# Designing a minibinder for a DUF559 protein

How can a small protein hold on to a short helix whose greasy side chains lie among charged and polar ones? It must cover the hydrocarbon without cutting polar groups off from water or other partners. That is the problem posed by this DUF559 domain-containing protein from a Caulobacteraceae bacterium. Every structure and binding outcome here is a prediction, with no experimental measurement behind it.

Target sequence: MKPATKFEILWRSLGGCELKKEYQFAPKRKFRMDYYGETNGKRFCVELEGGIYVRGRHTRPSGFLRDMEKYNLAAQLGIFVFRIPSHNISAEWIVPILKGLK

Starting binder, 75 residues: QTEFEEDIAFLDLAKRNIRKRIDMALNSGDSDSPYFFVDLDNLKSLSKELTKLIKEEEKEFKKEKKKKKKKKKKQ

Structure prediction before any mutation:
């Protein structure tokens, strides 16, 4: 079963709010978040991080720098960024996010 | 296979989480809970979707078994 399908099922089963998929959070940049939501006056996104064991924690320098730009821009816009390893979609990773969004 | 068994176990866990949320909604009025306002129709709809996903996983497992049988002819 695909990591995205596992996340969506588990998120909903744990009482998570509605999410938008592949969300472009800044109109003049092509950055997309895997998931975006709004709850309790908070804007947030969830990223499913794949390939963490294939190329190490620091992949190519250009991809690493682009992630920095993306997440810094989200912070400037008041969007919380949560990241989950795609190989371990579990309550251990999701429940703390939900608690932080109360 | 192991992946199929893991996927079915995951879906079963998700269904148990839904039942737990239904029970909490019926027995608790805690206003600080993120689950306080989840209606039963929404939870029932999710349970139906999980049943559908289990059927889809079983279908894909049978399809993969057929591909395995075809590959045994490659020797």
């Amino acid at each position: 079963m695909k990591p995205a399908t596992k996340f969506e099922i588990l998120w909903r089963s744990l009482g998570g709010c509605e999410l938008k998929k592949e969300y472009q959070f800044a109109p003049k940049r092509k950055f997309r978040m895997d998931y975006y939501g709004e709850t309790n006056g908070k804007r947030f996104c969830v990223e499913l991080e794949g390939g963490i064991y294939v190329r190490g924690r620091h992949t190519r320098p250009s991809g690493f720098l682009r992630d920095m730009e993306k997440y810094n821009l989200a912070a400037q816009l008041g969007i919380f960024v949560f990241r989950i390893p795609s190989h371990n979609i579990s309550a251990e990773w999701i429940v703390p996010i939900l608690k932080g969004l109360k | 296979q192991t992946e199929f068994e893991e996927d079915i176990a995951f879906l079963d866990l998700a269904k148990r989480n839904i039942r737990k949320r239904i029970d909490m909604a019926l027995n608790s009025g805690d206003s600080d809970s993120p689950y306080f306002f989840v209606d039963l129709d929404n939870l029932k709809s999710l349970s139906k979707e999980l049943t559908k996903l289990i059927k889809e996983e079983e279908k894909e497992f049978k399809k993969e078994k057929k591909k395995k049988k075809k590959k045994k002819k490659k020797q």

Each trial makes swaps in the baseline, the best binder so far.

## The two binder helices

Do D7N, F10L and L46W together weaken or strengthen the starting binder's grip? They are predicted to strengthen it greatly. The starting binder has no reliable placement on the target. Now, in helix 1, Asn7 rests on the target's Met1 and Leu10 on its Lys6 and Ile9, while Trp46 in helix 2 covers its Ile9 and Arg12. Leucine and tryptophan plausibly suit isoleucine and the hydrocarbon stems of lysine and arginine, though no swap can be credited alone. This becomes the baseline.

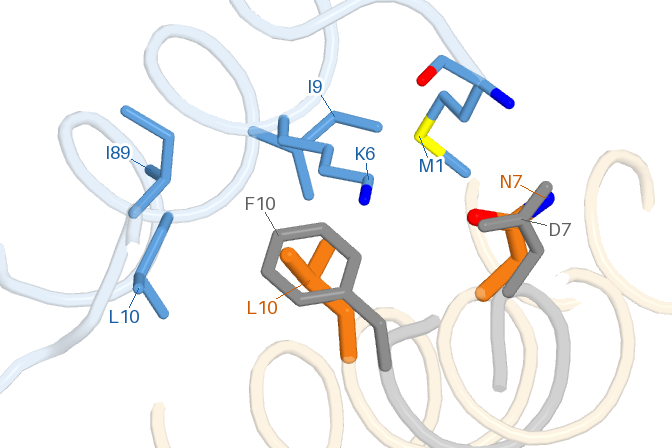
F10L and D7N near the target's Met1, Lys6 and Ile9, with old side chains grey, new ones orange and target residues blue. These views use one predicted model apiece and draw its polar contacts as dashes; a bond that most other predictions lack is treated as absent in the text.

Which better describes the E3L, Y35T, L53F variant: stronger than the baseline, or weaker? Much weaker, by prediction, with no dependable pose. In the baseline, Glu3 hydrogen-bonds to the target's Met1 backbone, Tyr35 has no lasting contact, and Leu53 grazes the target's Ile9. Leucine's side chain cannot make that hydrogen bond, and phenylalanine may fit poorly at 53.

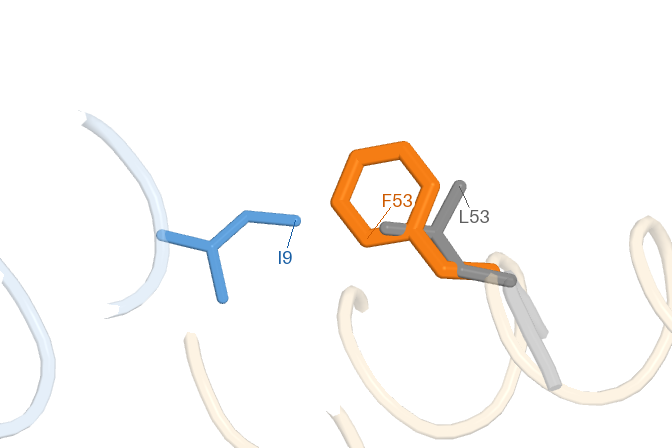
L53F beside the target's Ile9.

Does Y35H, in helix 2, favour or disfavour binding? It favours predicted binding and joins the baseline. Neither tyrosine nor histidine keeps steady contact with the target, so contacts do not explain the gain.

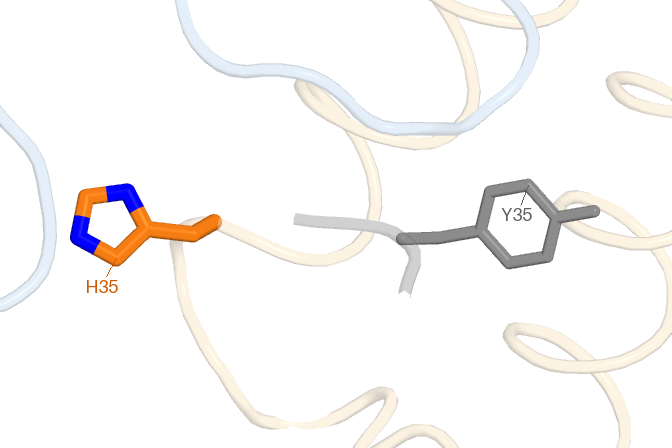
Y35H, with the old binder laid onto the new pose and no target residue close enough to draw.

## Around the target's Arg12 and Ser13

Does the A14L, N17D, W46Y variant enhance binding? No, predicted binding falls sharply and the pose becomes uncertain. The baseline's Ala14 brushes the target's Ile9 and Ser13, while Asn17 hydrogen-bonds to Ser13 and lies against it and Leu14. Leucine may crowd this spot, aspartate brings a charge to it, and tyrosine offers Ile9 and Arg12 a smaller ring than tryptophan does.

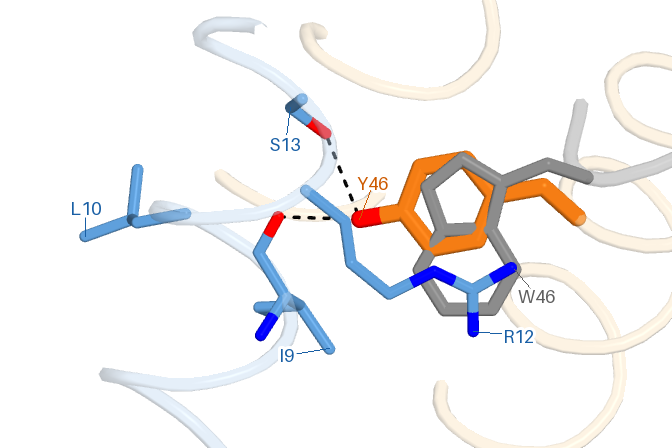
W46Y near the target's Ile9, Arg12 and Ser13.

True or false: E3D, I18V and R21K together strengthen binding? False; the model predicts far weaker binding and cannot settle on a pose. Besides Glu3's hydrogen bond, these helix 1 swaps put at risk Ile18's contact with the target's Ser13, and Arg21's hold on the target's Arg12 backbone and Gly15. Each looks conservative, but each shortens a side chain, and lysine lacks arginine's broad hydrogen-bonding tip.

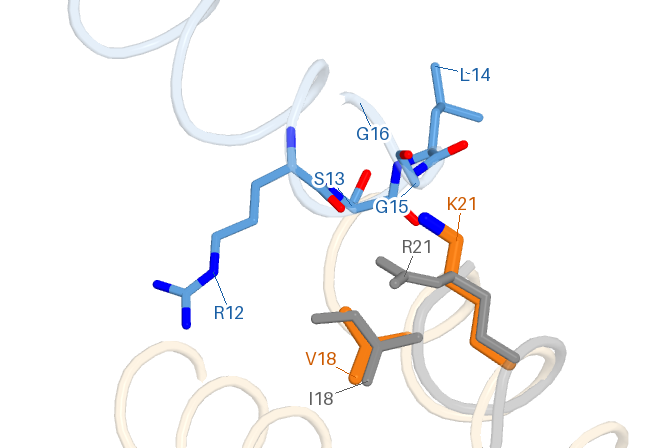
R21K and I18V near the target's Arg12, Ser13 and Gly15, with the variant laid onto the baseline pose.

Do N17P, W46Q and L53P weaken or strengthen the grip? They are expected to weaken it severely, leaving no trustworthy pose. Proline lacks the backbone hydrogen that a helix needs, and here it enters both helices, at positions facing the target's Ser13 and Ile9. Glutamine also removes the ring covering Ile9 and Arg12.

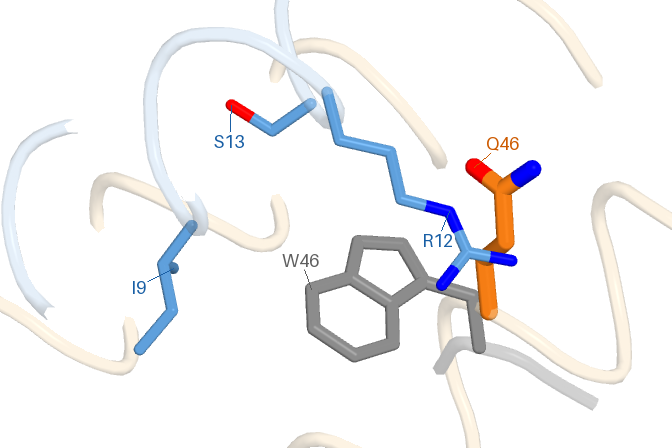
W46Q near the target's Ile9 and Arg12, with the variant laid onto the baseline pose.

Is the E3T, E6D, L50A variant stronger or weaker than the baseline? Neither; its predicted binding is about equal, and the baseline stays. Thr3 loses the bond to the target's Met1, and Asp6 the light touch on its Lys6. In helix 2, Ala50 sits against the target's Ile9, which leucine only skimmed. The binder's Leu10 and Trp46 leave Ile9 and its Asn17 releases Ser13, but new hydrogen bonds, from Asn7 to the target's Lys6 and Glu57 to its Met1 backbone, may compensate.

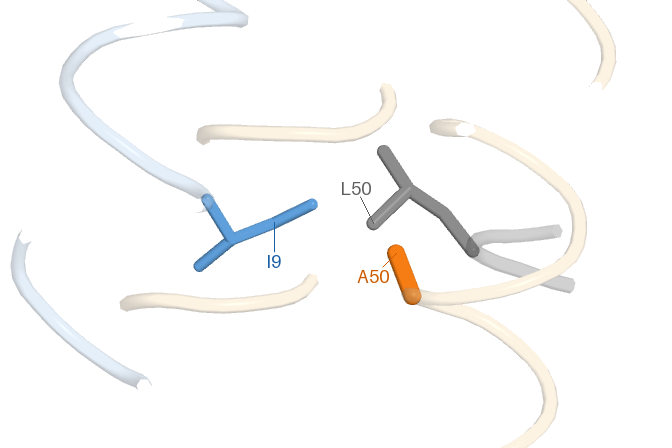
L50A beside the target's Ile9.

Do L10R, N17Q and R21Y favour or disfavour binding? They strongly disfavour it in the prediction, and no convincing pose remains. Arginine at 10 brings positive charge to where leucine met the target's Lys6 and Ile9. Glutamine lengthens the side chain facing Ser13, and tyrosine may be unable to copy Arg21's bond to the target's backbone.

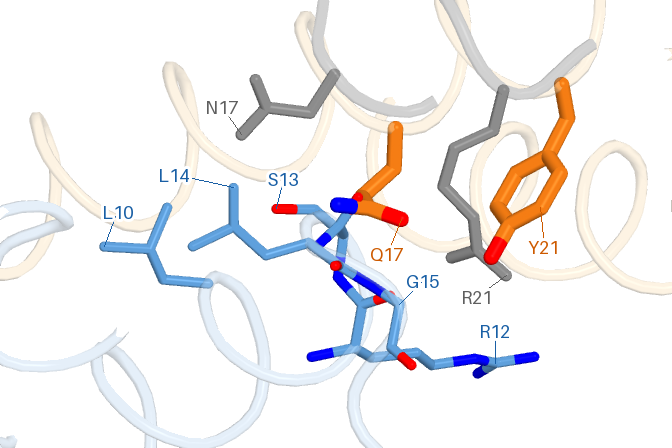
R21Y and N17Q near the target's Arg12, Ser13 and Leu14, with the variant laid onto the baseline pose.

## Along helix 1

Does K15R enhance binding? No, it reduces predicted binding. Neither side chain steadily touches the target. Elsewhere, the binder's Asn17 loses the target's Ser13, Trp46 gains a hydrogen bond to that serine, and the two chains' Leu10 residues meet. The effect seems indirect, and these shifts do not clearly explain it.

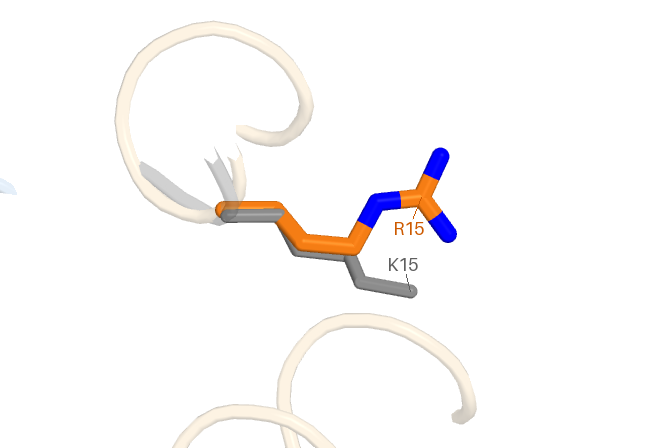
K15R, with no target residue close enough to draw.

True or false: L10F, L13K and R21K together strengthen binding? False; computed binding is far weaker. Phe10 keeps the target's Lys6 and Ile9 and also reaches its Met1 and Leu10. However, Lys13 gives up leucine's contact with that Leu10, Lys21 only skims Ser13 to Gly15 without arginine's backbone bond, and Asn17 loses its bond to Ser13. Wider contact at one position does not ensure a better interface.

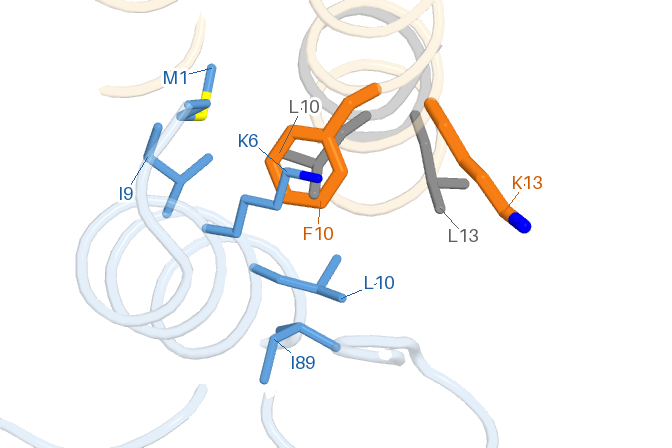
L10F and L13K near the target's Met1, Lys6, Ile9 and Leu10.

Do E3K, L10A and W46Q weaken or strengthen the grip? They weaken the modelled grip greatly, and the binder can no longer be placed reliably. Lysine reverses the charge beside the target's Met1. Alanine and glutamine strip hydrophobic cover from its Ile9 on both binder helices, a plausible cause of the loss.

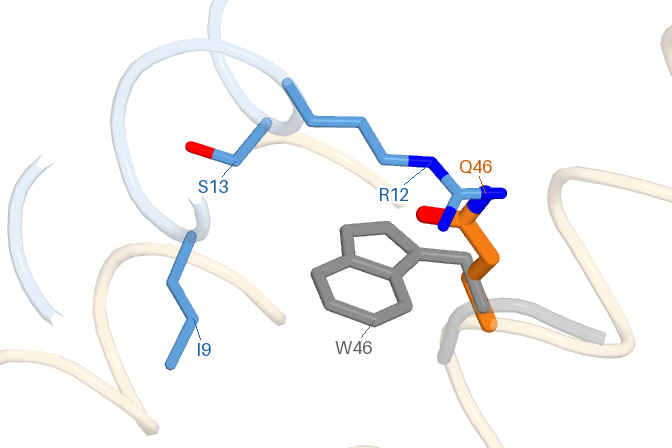
W46Q near the target's Ile9 and Arg12, with the variant laid onto the baseline pose.

Which better describes the L13A, A14I, L53D variant: stronger or weaker? Weaker, as predicted. Ala13 no longer reaches the target's Leu10, Ile14 presses against its Ser13, and Asp53 leaves a charge grazing its Thr5 and Ile9. The binder's Leu10 moves from Lys6 and Ile9 to the target's Leu10, and Glu3 loses its bond. New contacts, including Asn7's hydrogen bond to Lys6, apparently do not make up the difference.

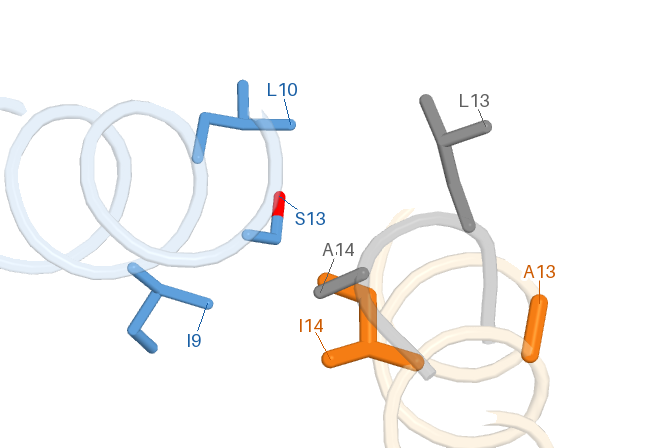
A14I and L13A near the target's Ile9, Leu10 and Ser13.

## From the target's Met1 to its Ser13

Do N17A, F36Y and L53M favour or disfavour binding? They favour predicted binding, and all three enter the baseline. Ala17 stays against the target's Ser13 without asparagine's hydrogen bond, and Trp46 now bonds to that serine. Flexible Met53 settles onto the target's Ile9, which leucine only brushed, while position 36 remains out of steady contact. The binder's Leu10 takes over from Leu13 against the target's Leu10, and Ile18 eases off Ser13. Better cover for Ile9 may help, but no swap is isolated.

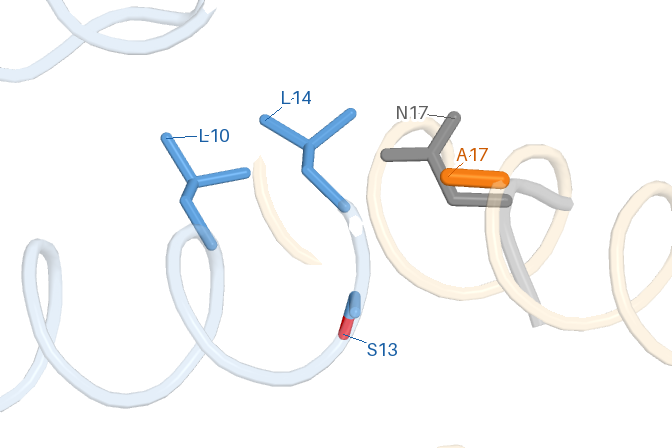
N17A near the target's Leu10, Ser13 and Leu14.

Does the N7Q, L10Y, A17R variant enhance binding? No, the model predicts a large drop. Gln7 keeps the target's Met1. Tyr10 trades the target's Leu10 for Met1 and hydrogen-bonds to the Lys6 backbone, while Arg17 meets Leu14 instead of Ser13. Although the binder's Asn42 gains a bond to Arg12, Glu3 and Arg21 both lose their bonds to the target's backbone. The larger side chains may shift helix 1.

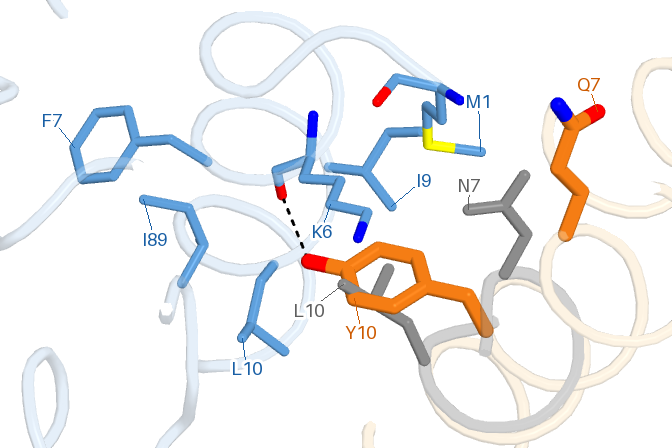
L10Y and N7Q near the target's Met1, Lys6, Ile9 and Leu10.

True or false: E3I, A17P and I18K together strengthen binding? False; predicted binding is far weaker, with no settled pose. Isoleucine cannot replace Glu3's hydrogen bond. Proline probably distorts helix 1 where Ala17 meets the target's Ser13, and lysine adds charge where Ile18 lightly touched that serine.

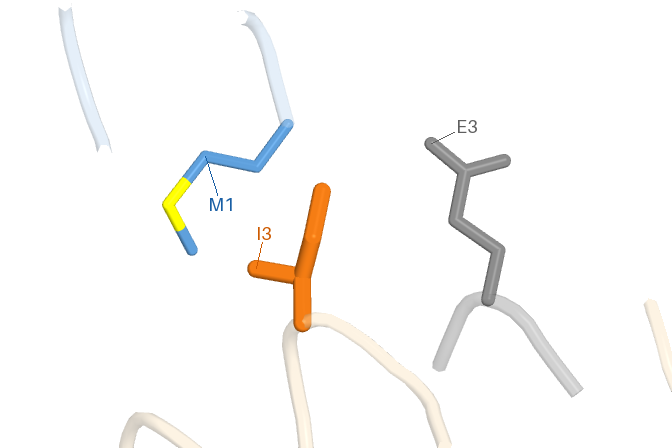
E3I beside the target's Met1, with the variant laid onto the baseline pose.

Does L11N weaken or strengthen the grip? It weakens the predicted grip drastically, and the pose becomes unreliable. Leu11, in helix 1, lies against the target's Met1 and Ile9. This lone swap suggests that a short, polar amide cannot stand in for leucine against those greasy side chains.

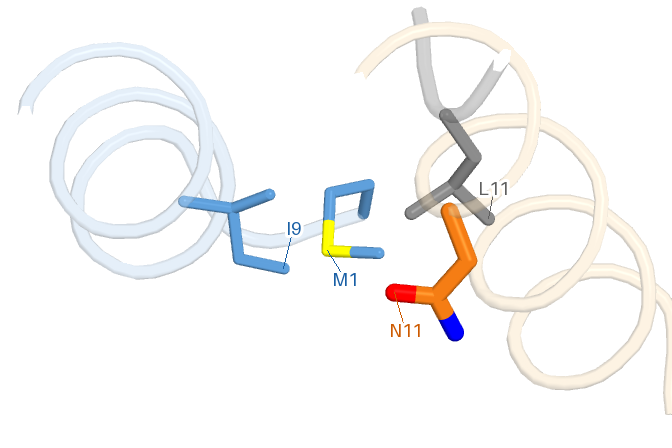
L11N near the target's Met1 and Ile9.

Is the E3T, M53F, E57H variant stronger or weaker than the baseline? Much weaker, by prediction, and without a credible pose. Glu3 bonded to the target's Met1, Glu57 in helix 2 grazed it, and Met53 covered Ile9. E3T appeared earlier in a neutral trial, so suspicion leans toward the rigid ring at 53 or the loss of Glu57, which bonded to Met1 in that trial.

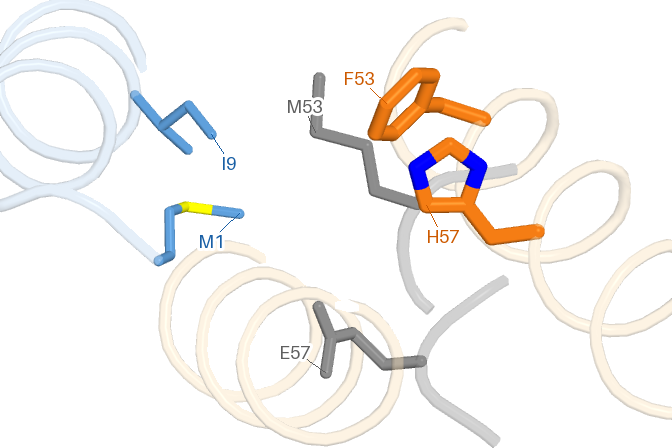
M53F and E57H near the target's Met1 and Ile9.

Does G29N, in the binder's loop, favour or disfavour binding? It does neither in the prediction, and the baseline stays. Neither residue has lasting contact with the target. The binder's Leu13 regains the target's Leu10, to no evident benefit.

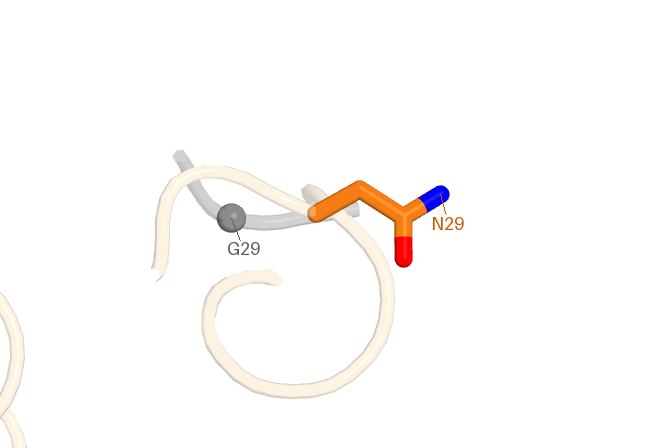
G29N, with the old binder laid onto the new pose and no target residue close enough to draw.

## The whole interface

The best design carries D7N, F10L, N17A, Y35H, F36Y, L46W and L53M. It is predicted to bind far better than the starting binder, with a confidently modelled interface.

Final binder: QTEFEENIALLDLAKRAIRKRIDMALNSGDSDSPHYFVDLDNLKSWSKELTKMIKEEEKEFKKEKKKKKKKKKKQ

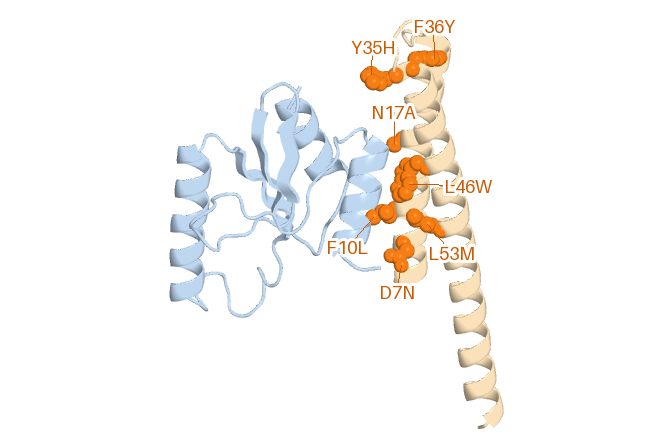
The final complex, with the target pale blue, the binder pale orange and side chains that differ from the start as orange spheres.

The predictions favour hydrophobic cover for the target's Ile9 from both binder helices: Leu10, Leu11, Trp46 and Met53. Leu11, which also meets Met1, has the clearest individual support; the others changed only in combinations. Tryptophan at 46 offers a broad ring for Arg12 and a hydrogen bond for Ser13, beside which a small alanine suffices at binder position 17.

At the edges, the favoured design has Asn7 against the target's Met1, Arg21 bonding to its Arg12 backbone, and Glu3 bonding to its Met1 backbone, though that last bond can be lost without predicted cost. His35 helps without steady contact.

The predictions argue against asparagine at binder position 11 and arginine at 15. More tentatively, since the swaps came in groups, they disfavour helix prolines, smaller residues at 46, replacing Arg21, and aromatic or charged side chains at 10 and 53.